Variants of a minibinder against bacterial ATP synthase subunit delta

The starting design is a 70-residue minibinder that lays two helices against a mostly helical surface of bacterial ATP synthase subunit delta.

Target sequence: MSTLRASNRYAKALLDLARERQALDVIKSNCDSLLSVLKESRDFRVFLKSPVIKPEQKLKTLENVFAAQLDPLMNLFLSLLVKHGREAHLEDVLEKYTSLYLAEKKVVRARVASASILNPEQVNQLLDLLKSPETSDVQLEQVVDENLIGGFVLRVEDRQIDASVSSALSKLEREFDKNLYIADF

Starting design: SEEVDEFISRFMKELTRRMRDFEEKHGDKGSRDVEAELLDEYETHVEGGGDPSIKDELLNQFDAFLAANA

Co-folded model of the target and the binder:
Amino acid sequence: MSTLRASNRYAKALLDLARERQALDVIKSNCDSLLSVLKESRDFRVFLKSPVIKPEQKLKTLENVFAAQLDPLMNLFLSLLVKHGREAHLEDVLEKYTSLYLAEKKVVRARVASASILNPEQVNQLLDLLKSPETSDVQLEQVVDENLIGGFVLRVEDRQIDASVSSALSKLEREFDKNLYIADF
Amino acid sequence: SEEVDEFISRFMKELTRRMRDFEEKHGDKGSRDVEAELLDEYETHVEGGGDPSIKDELLNQFDAFLAANA
């Protein structure tokens, strides 16, 4: 019972440490590689679950097989799992990291500048546009710039806007200009 | 429950960060064994309903160990 909760603890710690080193993507790639080996190798799964292989031998084997292929943080984490007696749950830890990683990537930070304060309907339209099945949260900062003639200027931080989002933003900008008399500004 | 999980995960992160930074400079000088002992102590304490603030005392002990072996 506590083993599933322990796996969540390890995955969360790994994610936080990866974030500190801007290594979320690298560690995710390492997770994918390890999960592939777990899926394809019965011997590796048996090795991890073995109660008779001493921790020192498990550490040596993991180092010999993976040290050159994995980020140093991931290698350290594998060794800690063995030291803590949690290596049998490696698959669960990697899968939880993947889940947390996908949730982490769904946060979008943005700033919008407009000639006048946006009404709640306009704000919701922007939030809805930036929110997607891939987005868990949108952090939007509003700025009024009286020098703007109309429409809005949107800057999305820490993320490249893909073509579909850019096109939708352009359509929304034109609708604001076209429908100024409909919305109470 | 989830609150206990969060306390333990944060402690684990703090220990691992210190150990990573130490080992980058000095190698493994028994720090992984001490980390495992401190983690076990913290898990036992908070899972038993103890005050999670003991984290500060345990981190100070780890810092003292690392400093002594730098």

Binder helix 1 runs from target R5 and R9, across a nonpolar patch around target L17, L76 and L80, to target E20 and R21. Helix 2 adds polar contacts with target R9, S79, K83 and H84. All structures and outcomes here are computed predictions, untested by experiment. Every edit is to the binder, and the starting design is the first running best.

1. Problem: Binder S1 makes a backbone hydrogen bond with target R5, E6 grazes target K12, and M19 rests on target L76 and L80. How would S1→W + E6→D + M19→V change the interaction? Solution: It is predicted to weaken it, so the running best stays. W1 keeps the hydrogen bond and leans on target R5, D6 has no steady partner, and V19 hardly reaches target L76. Lost nonpolar contact may matter, but no edit is isolated.

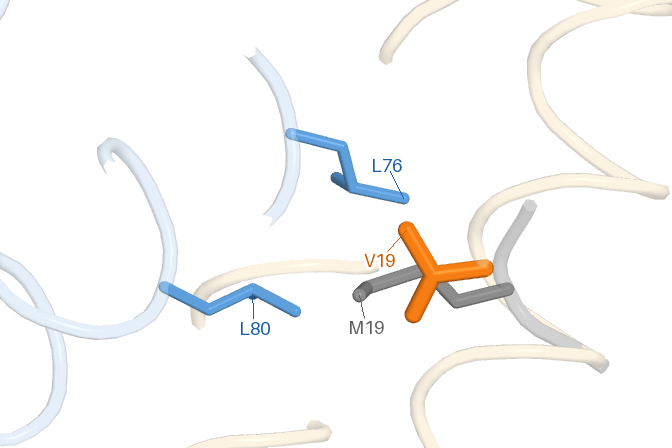
M19→V beside target L76 and L80, with the old side chain gray, the new one orange and target residues blue. Each close-up shows one of several predicted models, with close polar atoms joined by dashes; a bond that most other predictions lack is treated as absent in the text.

2. Problem: Binder K13 lies against target D16 and L17, R20 against target L76 and the like-charged R21, and D33 pairs with target K83. What is K13→G + R20→K + D33→E likely to do to binding? Solution: Greatly diminish it, by prediction, and the edits are dropped. K20 and E33 preserve their contacts, but G13 only brushes target A13 and L17, and binder E24 loses its salt bridge to target R21. Glycine may cost both packing and helix stability.

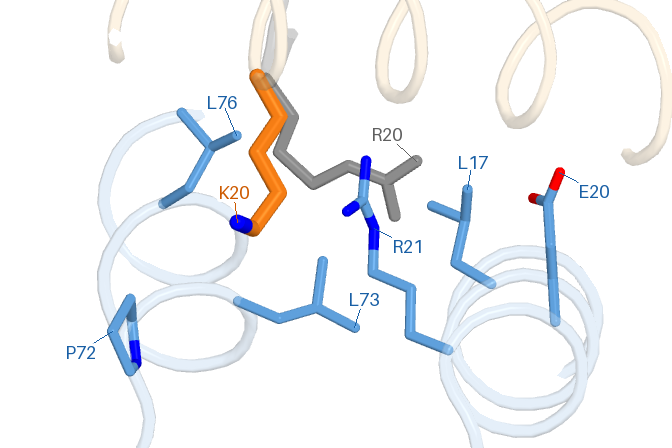
R20→K with target E20, R21, L73 and L76.

3. Problem: Binder S9 hydrogen-bonds to the backbone of target R9 and A13, while M19 covers target L76 and L80. How does S9→E + M19→A compare with the running best in affinity? Solution: Its predicted affinity falls far short. E9 loses those hydrogen bonds and sits near the negative target D16, while A19 reaches only target L76. Charge repulsion and thinner packing could both contribute.

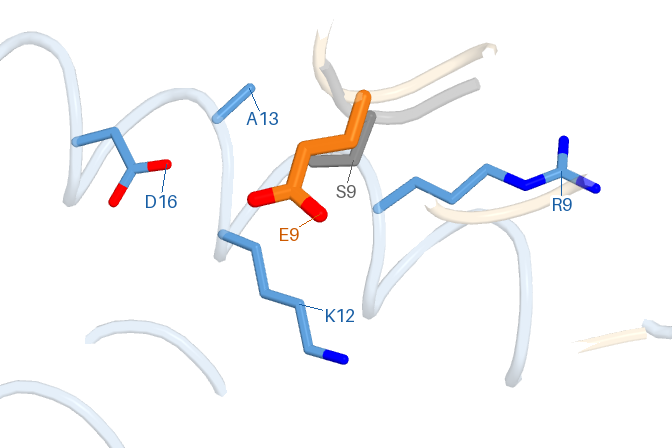
S9→E with target R9, K12, A13 and D16.

4. Problem: Binder D5 forms salt bridges with target R5 and R9. Is D5→N enhancing, neutral or detrimental for affinity? Solution: Strongly detrimental, as computed. The variant cannot be placed reliably on the target, so its contacts are unknown. Asparagine is about the size of aspartate but uncharged, which suggests that negative charge matters beside these arginines.

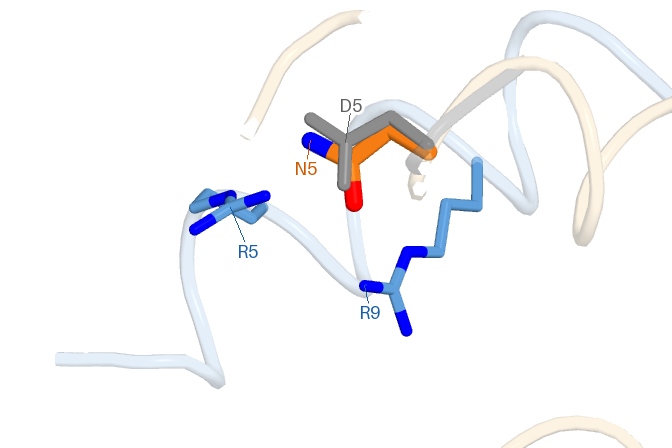
D5→N overlaid on the earlier design's pose, with target R5 and R9.

5. Problem: Binder V4 skims target R5 and R9, while R32 hydrogen-bonds to target S79 and lies along target K83. How would V4→I + R32→E change the interaction? Solution: It is expected to weaken it greatly. No dependable bound arrangement emerges. Reversing the charge at position 32 is the more drastic chemical change, but its effect cannot be separated from that of the larger I4.

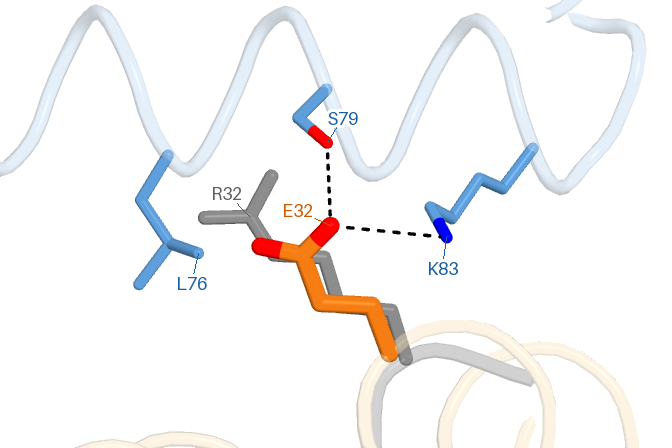
R32→E with target L76, S79 and K83.

6. Problem: Binder S9 nestles against target R9 and K12 while bonding to the target backbone. What is S9→E alone likely to do to binding? Solution: Sharply diminish it, according to the model, which finds no convincing placement. This edit therefore does harm without M19→A. Glutamate is probably too long for the spot, and it cannot donate a hydrogen bond as serine's hydroxyl does.

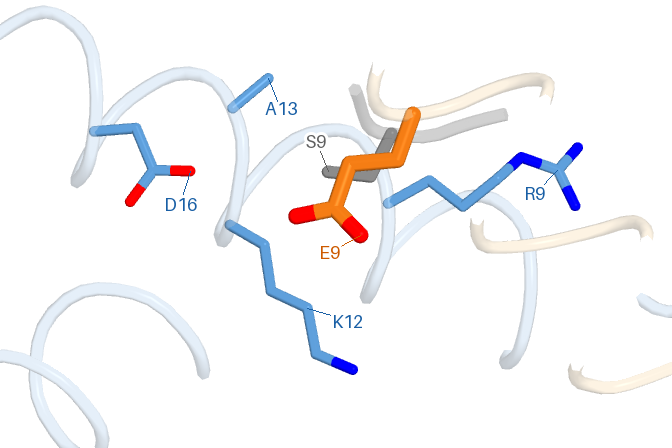
S9→E as a single edit, with target R9, K12, A13 and D16.

7. Problem: Binder S9 reaches the backbone of target R9 and A13. How does the S9→Y variant compare with the running best? Solution: Its modelled affinity is far lower, and its position on the target is uncertain. Tyrosine has a hydroxyl too, but at the far end of a bulky ring. Together with glutamate, it suggests that the helices approach too closely here for a large residue.

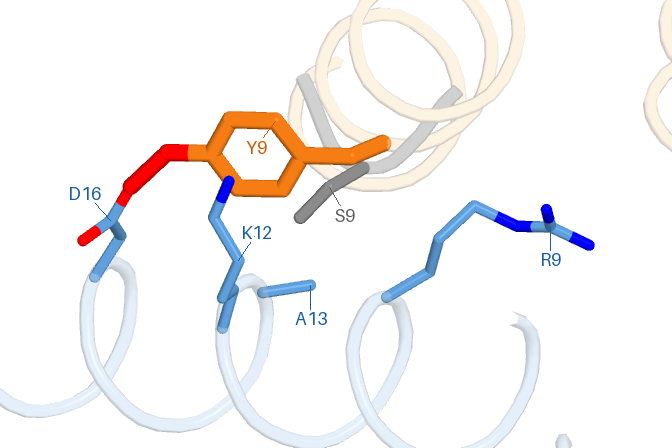
S9→Y with target R9, K12, A13 and D16.

8. Problem: Binder E35 hydrogen-bonds to target H84. Should E35→D be classed as enhancing, neutral or detrimental? Solution: Highly detrimental to predicted affinity, so the starting design remains the running best. D35 only grazes target L80 and H84, and binder M19 slips off target L76. The shorter side chain may leave a charge without a partner beside a nonpolar surface, which could cost more than the missing bond itself.

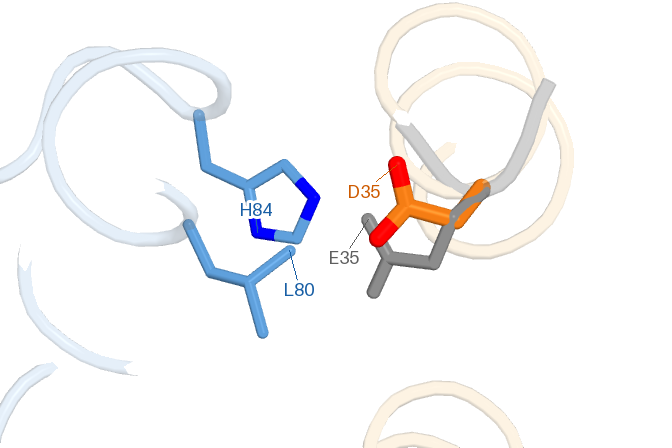
E35→D with target L80 and H84.

9. Problem: Binder T16 sits against target L17 and L80. How would T16→L change the interaction? Solution: It is predicted to strengthen it, and this variant becomes the running best. L16 now reaches target F77. Nearby, binder K13 gains a salt bridge to target E20, while binder E24 loses its own to target R21. A longer, fully nonpolar side chain probably suits this hydrophobic patch better than threonine, and leucine also favors a helix.

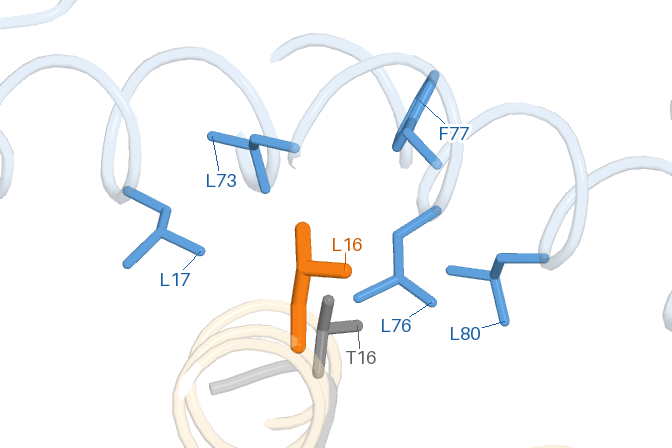
T16→L with target L17, L73, L76, F77 and L80.

10. Problem: Binder K13 pairs with target E20, D21 pairs with target R21, and R32 hydrogen-bonds to target S79. What is K13→E + D21→R + R32→M likely to do to binding? Solution: Diminish it, in the prediction, so none is kept. E13 faces like charges at target D16 and E20, and the binder's new arginine finds no steady contact. M32 touches target S79, L80 and K83 without the hydrogen bond. Poorer charge matching is a plausible cause.

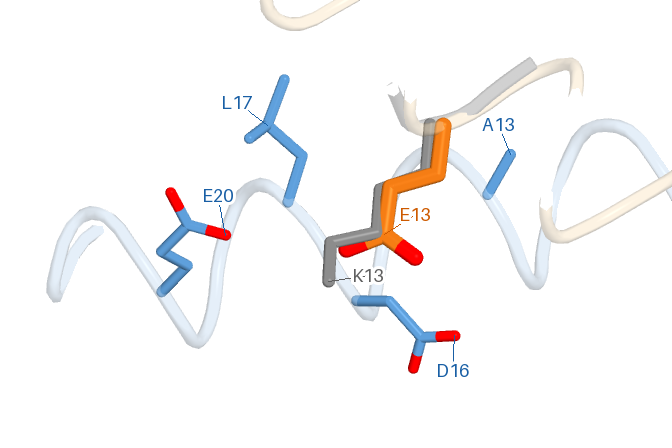
K13→E with target A13, D16, L17 and E20.

11. Problem: Binder K13 lies across target A13, D16 and L17 and pairs with target E20, while L16 touches target F77. How does K13→F + L16→I compare with the running best in affinity? Solution: It is predicted to outperform it, and both edits are carried forward. F13 rests on target D16 and L17, I16 meets target L17 and L80, and binder R20 now pairs with target E20. The ring may offer better packing while arginine takes over the salt bridge, though neither edit can be credited alone.

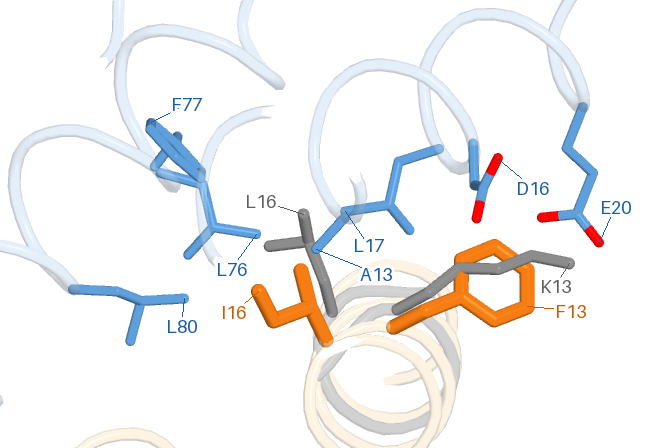
K13→F + L16→I with target A13, D16, L17, E20, L76, F77 and L80.

12. Problem: Binder I16 contacts target L17 and L80, M19 covers target L76 and L80, and E35 hydrogen-bonds to target H84. Is I16→L + M19→V + E35→A enhancing, neutral or detrimental? Solution: Enhancing for computed affinity, and all three enter the running best. L16 spans target L17, L76, F77 and L80, V19 keeps target L76, and A35 just brushes target L80. Binder M12 gains target F77 and L80, although the bonds to target R5 lapse. Smaller neighbors may let M12 and L16 settle deeper, and alanine, unlike aspartate in trial 8, leaves no unpaired charge.

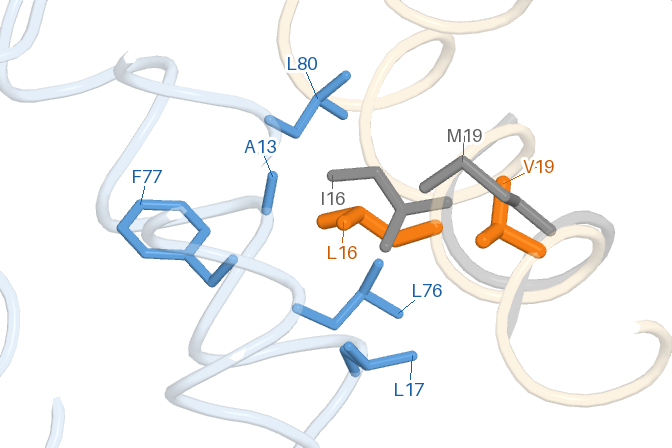
I16→L + M19→V with target A13, L17, L76, F77 and L80.

13. Problem: Binder E6 makes glancing contact with target K12. How would E6→D change the interaction? Solution: It is predicted to leave it about the same, so the running best keeps E6. D6 has no lasting target contact. The charge is preserved and the position is peripheral, which probably explains the tolerance.

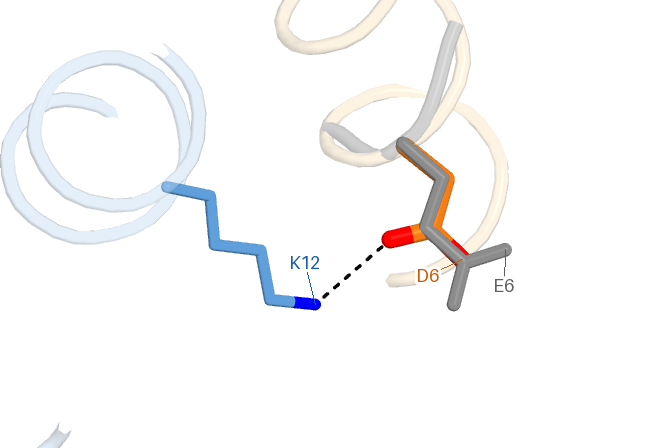
E6→D with target K12.

14. Problem: Binder R17 forms a salt bridge with target E20, A35 skims target L80, and L39 rests on target L80 and H84. What is R17→V + A35→I + L39→K likely to do to binding? Solution: Diminish it greatly, as modelled, and the edits are dropped. V17 loses the salt bridge, I35 meets target L80, and K39 hydrogen-bonds to target Y10. Binder S9 loses its bonds to the target backbone, and binder M12 leaves target F77. The edits may together unseat helix 1, outweighing the new contacts.

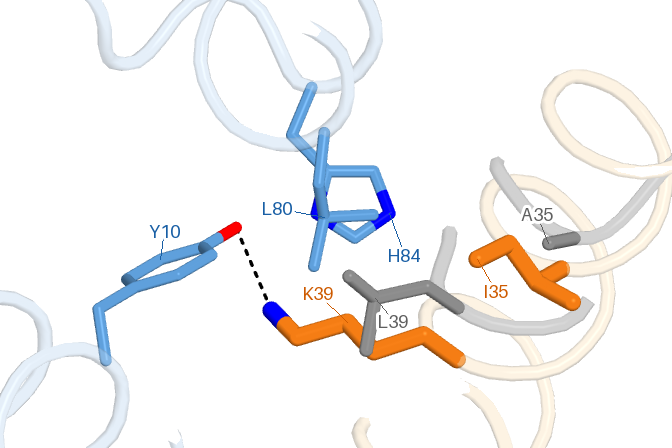
A35→I + L39→K with target Y10, L80 and H84.

15. Problem: Binder S9 bonds to the target backbone, L16 sits among target L17, L76, F77 and L80, and D33 pairs with target K83. How does S9→D + L16→D + D33→R compare with the running best? Solution: It falls far short in predicted affinity, with no trustworthy bound structure. Each edit could contribute, by removing a hydroxyl, putting charge in the nonpolar patch, or setting arginine opposite a lysine.

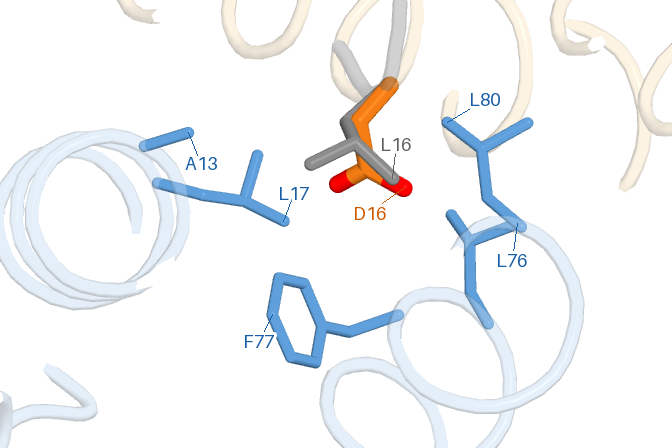
L16→D overlaid on the earlier design's pose, with target A13, L17, L76, F77 and L80.

The best design overall comes from trial 12. It differs from the start by K13→F + T16→L + M19→V + E35→A, is predicted to bind far better, and has a confidently modelled interface.

Final design: SEEVDEFISRFMFELLRRVRDFEEKHGDKGSRDVAAELLDEYETHVEGGGDPSIKDELLNQFDAFLAANA

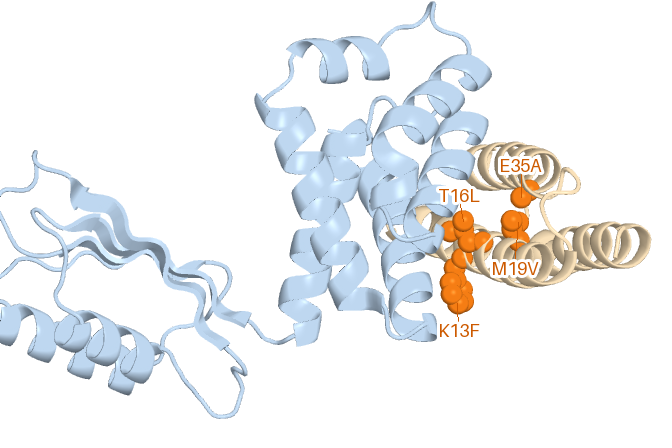
The whole final complex, with the target pale blue, the binder pale orange and side chains that differ from the start as orange spheres.

The predictions favor a nonpolar center on binder helix 1. M12 and L16 cover the patch around target F77 and L80, with F13 and V19 alongside. Leucine at position 16 has the clearest support, since F13, V19 and A35 appear in improvements only with other edits. Position 9 favors a small hydrogen-bond donor, serine, against the target backbone.

Around that center, the favored design matches charges: binder D5, E43 and E47 face target R9, binder R17 faces target E20, binder D21 faces target R21, and binder D33 faces target K83. Of these, only D5 is tested alone. The predictions argue against neutralizing D5, placing a large or acidic residue at position 9, or using aspartate at 35. Less certainly, because the edits come in groups, they also disfavor glycine at 13, negative charge at 13, 16 or 32, and positive charge opposite the target's basic residues.